# Side-chain changes in a minibinder for a mycobacterial carrier domain

The target is a carrier domain-containing protein from Mycobacterium, and the sequence used here may be just one domain of it. The site consists of two helical stretches and a loop, which together present small, hydrophobic and acidic side chains.

Target sequence: MVASATMIGAGLSNIDSGELDERQLADWLIGKVGLYLNMSPGSVDVDLPLPECGIDSAMSLSLCADLQREHGIEADATIVWDYPTIRAMAAHLISGEF

Starting minibinder, 71 residues: EPRERKRADKTQLVMKVLKDAPELARRAYAAIDGEEPFDEAALEALVKQLPEQRQEVVRLALPVAKEVVAS

Co-folded model of the target and the binder:
Amino acid sequence: MVASATMIGAGLSNIDSGELDERQLADWLIGKVGLYLNMSPGSVDVDLPLPECGIDSAMSLSLCADLQREHGIEADATIVWDYPTIRAMAAHLISGEF
Amino acid sequence: EPRERKRADKTQLVMKVLKDAPELARRAYAAIDGEEPFDEAALEALVKQLPEQRQEVVRLALPVAKEVVAS
Repeated sequence: MVASATMIGAGLSNIDSGELDERQLADWLIGKVGLYLNMSPGSVDVDLPLPECGIDSAMSLSLCADLQREHGIEADATIVWDYPTIRAMAAHLISGEF
Repeated sequence: EPRERKRADKTQLVMKVLKDAPELARRAYAAIDGEEPFDEAALEALVKQLPEQRQEVVRLALPVAKEVVAS
């Protein structure tokens, strides 16, 4: 069973054990944003501010809840405003600064 | 003033989520404003009166409101 479809050429990395890297997290965010906005993942622009994509306050809270439930990440409720693109958010979250 | 802006941003987020639940919004804002205590049991009783779909989202906003009250 492949724990992560983004795990390619897994050498000494423990990515397949549930750890995330920035690319995996960005891909996860793309999927979530697509789901919230009823858009295909290919239509999600990782450099467009999420509020401009249509992410509202309720979706922002849902994203924080999903980060906690699916990855154990405790993001600040204002994360969509603080790091308003998928690229910026993924980079921030992987740095460990929540 | 980053801390003041952050507190204001969180307050606005809470109020936007609660806009369709006016008594919850009133109580949350009064607690944030220091006029009333943040009474979790009373707030939860009001949450239970909402449609189930709304309960989930509102329950995500209450910890944010509590954080603002404590800040």

All structures and binding effects described here come from a structure prediction model, not from measurements at the bench. Each step alters the parent sequence, meaning the best design so far, and is judged against it.

## Step 1: Asp9Tyr/Lys10Asn

What happens when Asp9Tyr/Lys10Asn removes two charges from the binder's first helix? The variant is predicted to bind far worse. In the parent sequence, Asp9 rests against target Trp81, while Lys10 forms a salt bridge with target Asp76 and leans on Thr78. The variant cannot be placed reliably on the target. Losing the salt bridge may matter, but neither change is tested alone, and both are dropped.

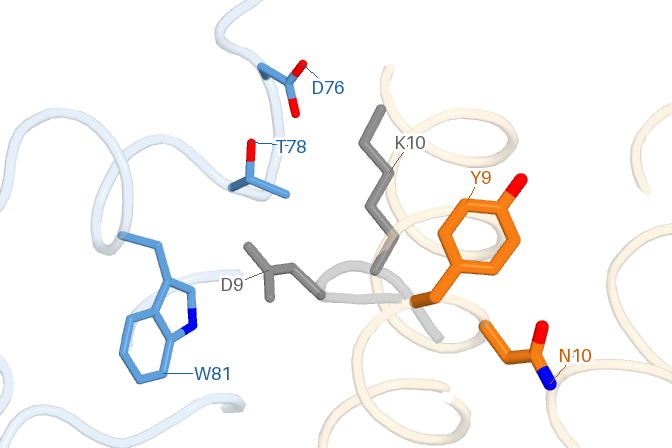
Asp9Tyr/Lys10Asn beside target Asp76, Thr78 and Trp81, with old side chains gray, new ones orange and target residues blue. Dashes in these pictures mark polar contacts in a single prediction; some don't hold up in repeat predictions, and the text doesn't count them.

## Step 2: Val17Trp

How does Val17Trp, farther along the first helix, fare? It underperforms heavily in silico and is discarded. Binder Val17 sits against target Ser57, whereas tryptophan yields no dependable binding arrangement. Its double ring is probably too large for the space valine occupies.

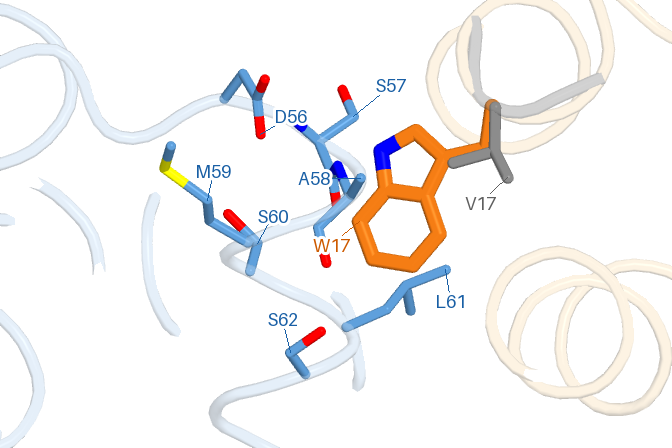
Val17Trp laid onto the earlier design's pose, with target residues Asp56 through Ser62.

## Step 3: Glu1Ser/Leu13Ile

What does Glu1Ser/Leu13Ile do? The pair is predicted to strengthen binding greatly, and both changes enter the parent sequence. Position 1, at the binder's tip, has no lasting target contact in either form. In the first helix, Leu13 meets target Leu61, Ala77 and Trp81; isoleucine keeps these and adds Thr78, while binder Val17 gains target Ala58. Isoleucine branches closer to the backbone and may fit this largely hydrophobic patch better, although its effect is not separated from that of Glu1Ser.

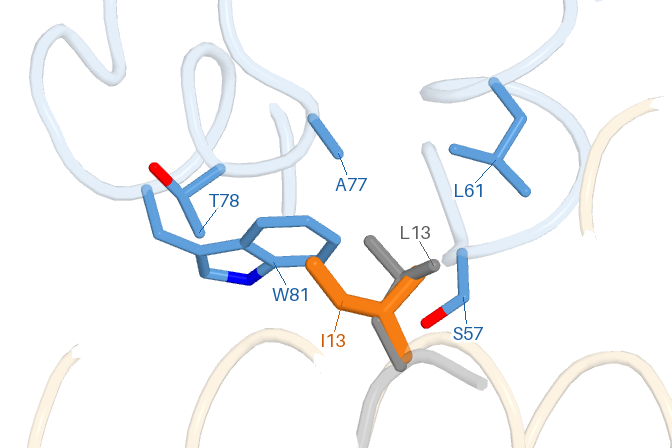
Leu13Ile among target Ser57, Leu61, Ala77, Thr78 and Trp81.

## Step 4: Lys16Asp

What follows from Lys16Asp, a charge reversal in the first helix? The variant is superior by the score and becomes the parent sequence. Lys16 only grazes target Ser57, but aspartate settles against it and forms a hydrogen bond. A carboxylate is a good hydrogen-bond acceptor for serine, which plausibly explains the gain.

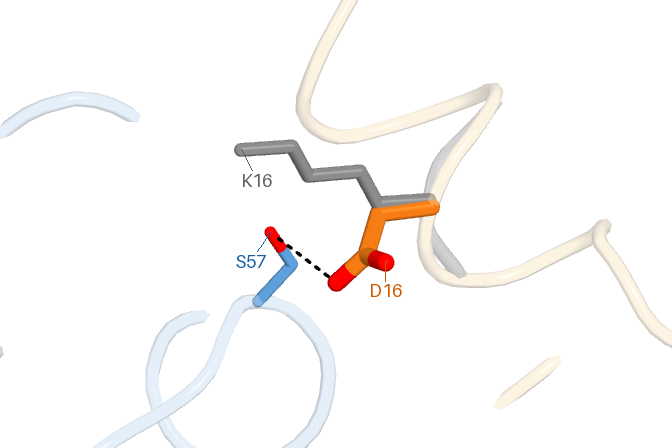
Lys16Asp next to target Ser57.

## Step 5: Glu67Gln

Does Glu67Gln, in the fourth helix, make a difference? Predicted binding is essentially unchanged, so Glu67 stays. The glutamate lies near target Asp76, another negative charge, while neutral glutamine has no consistent partner. Binder Ile13 also loses a contact it has in the parent sequence with target Ser57. Any repulsion relieved here seems minor or offset.

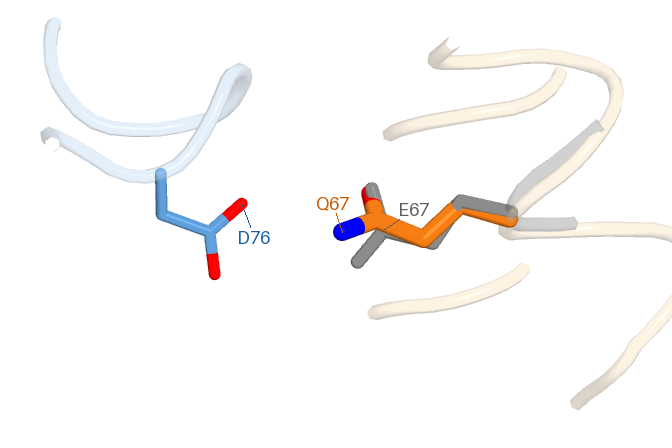
Glu67Gln near target Asp76.

## Step 6: Asp16Leu

How does a hydrophobic side chain, introduced by Asp16Leu, compare? By the model, this variant is far less likely to bind, and Asp16 remains. Leucine cannot make aspartate's hydrogen bond to target Ser57 and scarcely reaches that residue. Binder Ile13 also loses target Ser57, while binder Leu60 gains target Ser62. Since the same Ile13 contact disappears without net cost in step 5, the missing hydrogen bond is the likelier cause.

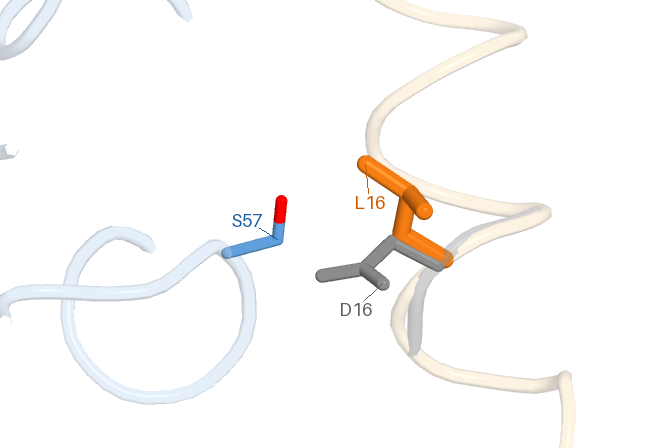
Asp16Leu beside target Ser57.

## Step 7: Gln49Lys

What comes of adding a positive charge to the third helix with Gln49Lys? The variant is about level in silico and is not kept. Neither side chain engages the target steadily, so the charge probably has little to act on.

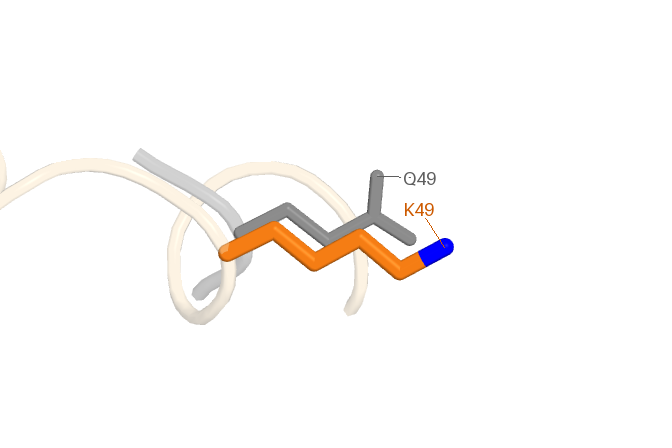
Gln49Lys, with no target residue close enough to be drawn.

## Step 8: Lys6Asn/Val17Ala

What if Lys6Asn/Val17Ala shortens two side chains in the first helix? The pair is predicted to weaken binding sharply and is set aside. In the parent sequence, Lys6 forms salt bridges with target Asp76 and Asp82 and a hydrogen bond with Thr78, while Val17 covers target Ser57 and Ala58. The variant has no trustworthy placement, and the damage could come from either change or both.

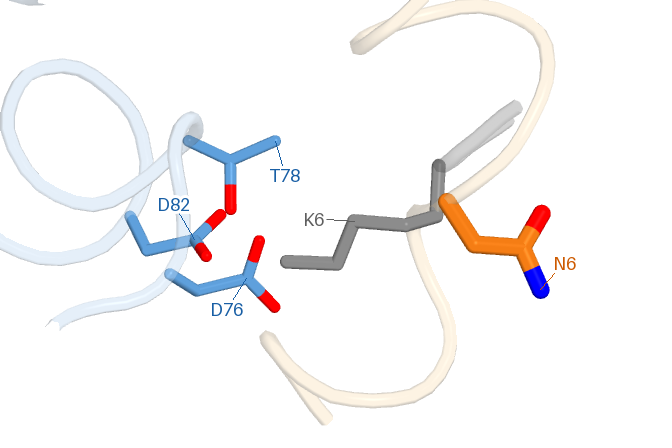
Lys6Asn with target Asp76, Thr78 and Asp82.

## Step 9: Val57Ser

How does the binder respond to Val57Ser in its fourth helix? It is about as likely to bind, by the model, and valine is retained. Binder Val57 lies against target Ala58, which the smaller, polar serine merely brushes. Meanwhile, binder Val64 gains target Leu61, and binder Ile13 loses the target's own Ser57. Close packing at binder position 57 appears dispensable.

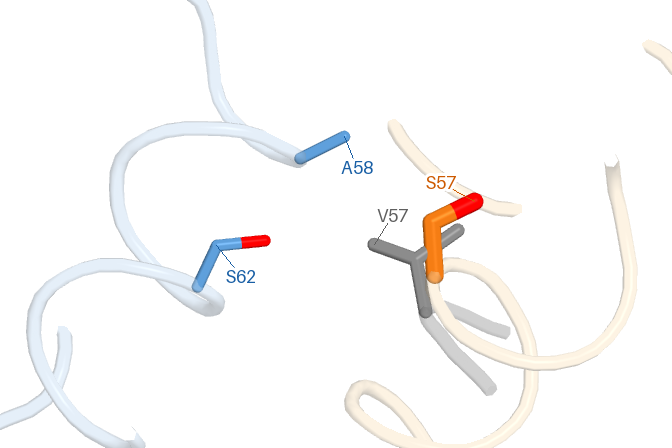
Binder Val57Ser near target Ala58 and Ser62.

## Step 10: Leu60Phe

What does an aromatic ring in the fourth helix, from Leu60Phe, bring? The variant is inferior by the score, so Leu60 stays. Leucine touches target Leu61 and Ala65; phenylalanine keeps both and adds Ser62. Binder Val17 gains target Leu61, while binder Ile13 loses target Ser57. These contacts do not clearly explain the decline, though the rigid ring may fit the helical surface less comfortably.

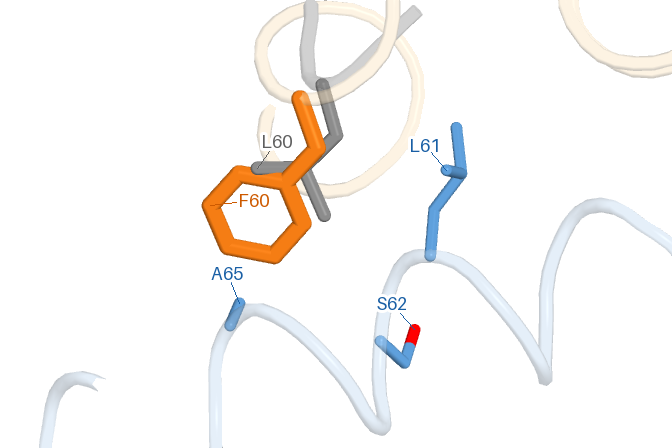
Leu60Phe against target Leu61, Ser62 and Ala65.

## Step 11: Ile13Pro/Leu60Val

What happens when Ile13Pro/Leu60Val alters the first and fourth helices together? The variant is predicted to bind much worse and is rejected. Both original residues press on target Leu61 and nearby side chains, but no reliable complex emerges after the changes. Proline lacks the backbone hydrogen a helix needs, and valine has less reach than leucine, so either could contribute.

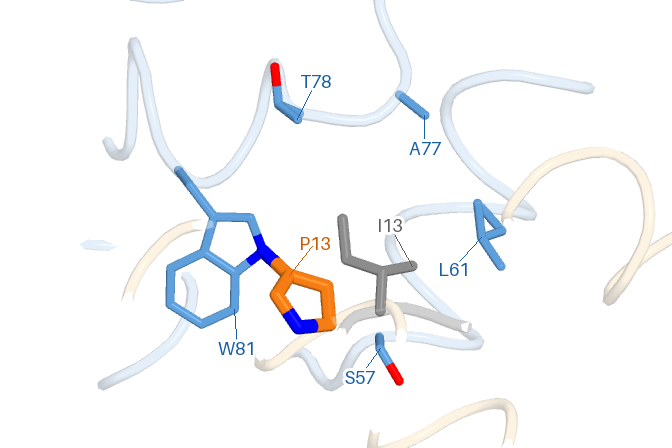
Ile13Pro with target Ser57, Leu61, Ala77, Thr78 and Trp81.

## Step 12: Val57Ile/Val69Ile

Does slightly more bulk in the fourth helix, through Val57Ile/Val69Ile, matter? The result is a near tie by the score, and neither change is adopted. Binder Ile57 meets target Ala58 as valine does, and position 69 has no persistent contact either way. The extra carbons apparently find nothing new to cover.

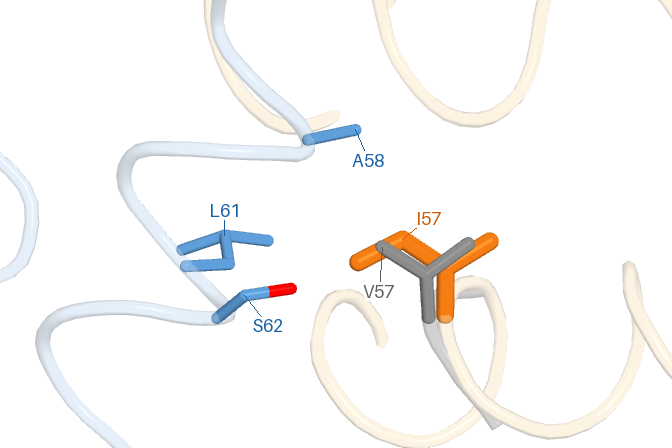
Val57Ile near target Ala58, Leu61 and Ser62.

## Step 13: Pro2Glu

What is the effect of Pro2Glu at the start of the first helix? Predicted binding holds about steady, and Pro2 remains. Neither residue makes regular contact with the target. Binder Lys6 stops packing against target Thr78, with no evident cost.

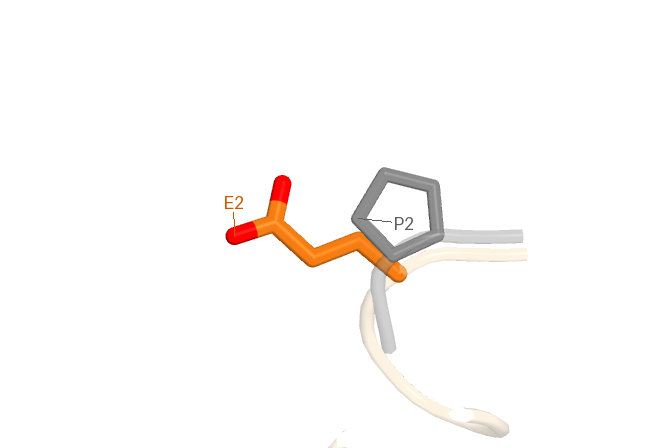
Pro2Glu, with no target residue near enough to show.

## Step 14: Asp16Glu

How does the longer acid in Asp16Glu perform? It roughly matches the parent sequence in silico, which therefore keeps Asp16. Glutamate preserves both the hydrogen bond and the packing with target Ser57. This suggests that the carboxylate matters more than the exact length of the side chain.

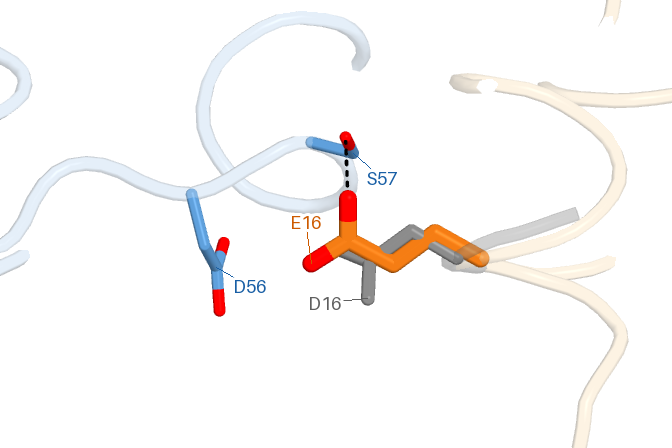
Asp16Glu beside target Asp56 and Ser57.

## Step 15: Asp9Arg

What does reversing a first-helix charge with Asp9Arg do? The variant outperforms the parent sequence in silico and replaces it. Asp9 by now only skims target Thr78, whereas arginine lies against both Thr78 and Trp81; binder Lys6 gives up its packing on Thr78. Arginine's long chain and flat, positive tip suit an aromatic neighbor, a likely source of the gain.

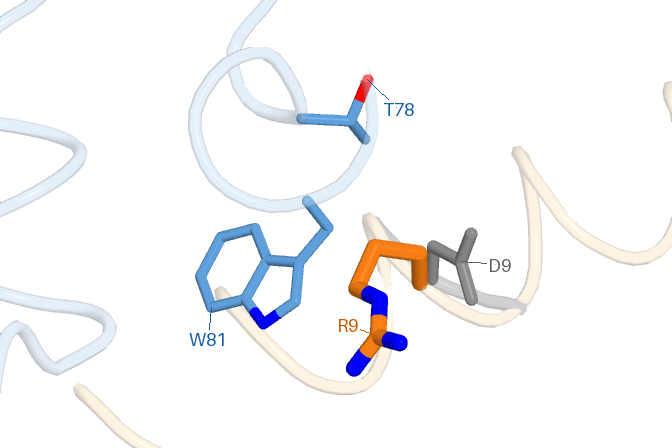
Asp9Arg with target Thr78 and Trp81.

## Step 16: Lys10Arg/Asp16Thr

Where does Lys10Arg/Asp16Thr leave the design? The pair is predicted to weaken binding and is not carried forward. Arg10 keeps the salt bridge to target Asp76 but loses lysine's contact with Thr78. Thr16 still touches target Ser57, without the hydrogen bond. That loss fits the pattern at position 16, but the two effects cannot be separated.

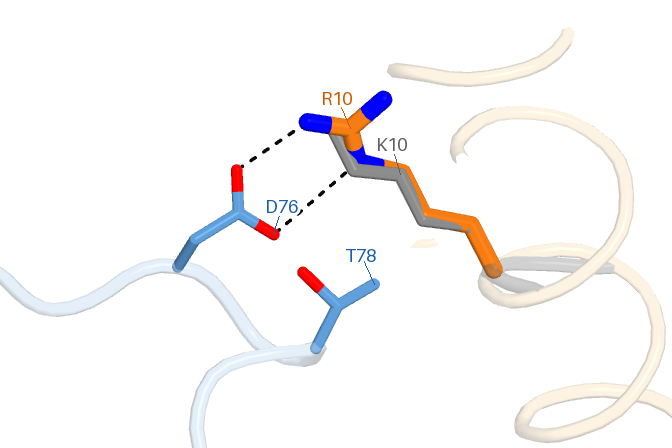
Lys10Arg near target Asp76 and Thr78.

## Step 17: Lys6Asp

What happens when Lys6Asp turns a base in the first helix into an acid? Predicted binding hardly moves, and Lys6 stays. Its salt bridges to target Asp76 and Asp82 and its hydrogen bond to Thr78 all vanish, leaving aspartate near the like charge of Asp76. The contacts do not explain this tolerance. It casts suspicion on Val17Ala in step 8, although both the replacement and the parent sequence differ there.

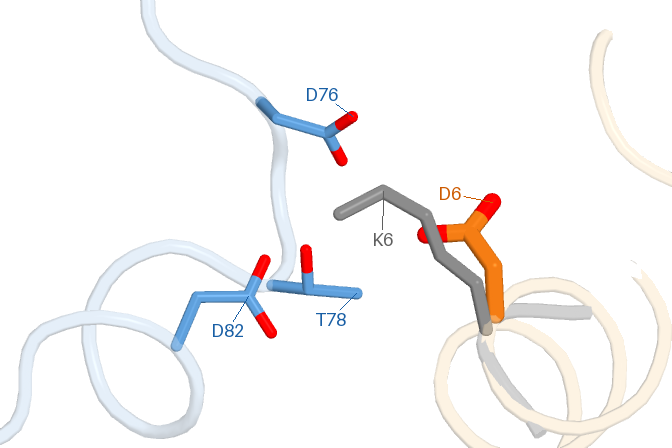
Lys6Asp with target Asp76, Thr78 and Asp82.

## Step 18: Asp16Leu

How does Asp16Leu fare with Arg9 present? The variant is less likely to bind, by the model, and Asp16 is kept. Leucine again forfeits the hydrogen bond and hardly meets target Ser57, and this time binder Ile13 loses target Ala77. The penalty is smaller than in step 6 but points the same way.

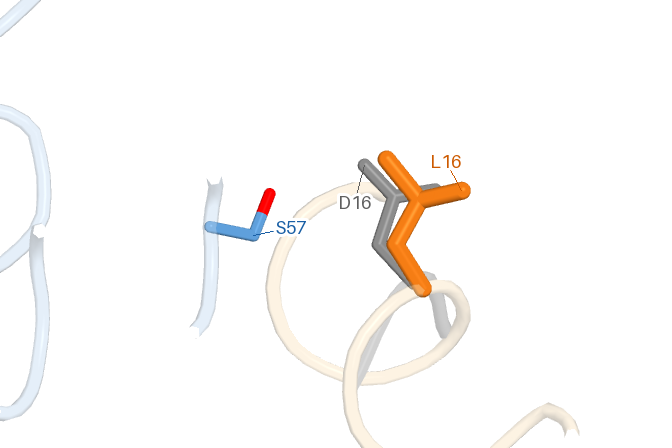
Asp16Leu next to target Ser57.

## The resulting design: Glu1Ser/Asp9Arg/Leu13Ile/Lys16Asp

The best design in the series comes from step 15. It is predicted to bind far better than the start, and its interface is modelled with confidence.

Final sequence: SPRERKRARKTQIVMDVLKDAPELARRAYAAIDGEEPFDEAALEALVKQLPEQRQEVVRLALPVAKEVVAS

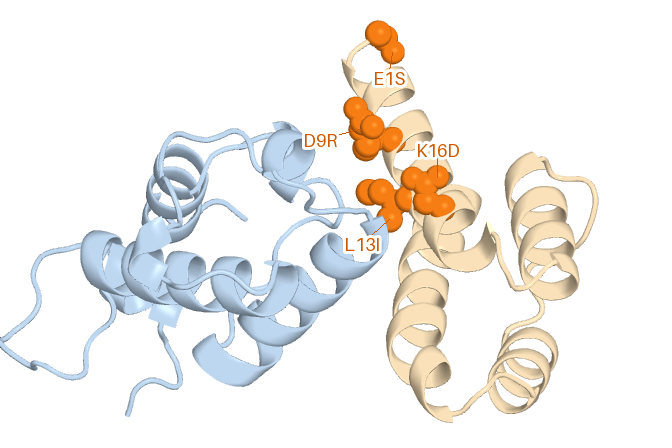
The whole final complex, with the target pale blue, the binder pale orange and side chains that differ from the start as orange spheres.

## What this target wants from a binder

The predictions favor a center of branched hydrophobic side chains on the binder's first and fourth helices. Ile13 spans target Ser57, Leu61, Ala77, Thr78 and Trp81. Around it, binder Val17 covers target Ser57 and Ala58, binder Leu60 meets target Leu61 and Ala65, and binder Val64, never varied, touches target Ala77.

Beside this center, they favor aspartate or glutamate at binder position 16, hydrogen-bonded to target Ser57, and arginine at position 9, against target Thr78 and Trp81. Binder Lys10, paired with target Asp76, seems worth keeping, though it is never changed alone. Binder positions 2, 6, 49, 57, 67 and 69 can each take a substitution with little predicted effect, even where that removes salt bridges.

The predictions disfavor leucine at binder position 16, tryptophan at 17 and phenylalanine at 60. Proline at 13 and alanine at 17 also look risky, though that evidence comes only from paired changes. Overall, the model appears to reward well-matched shape and a well-placed hydrogen bond over added hydrophobic bulk.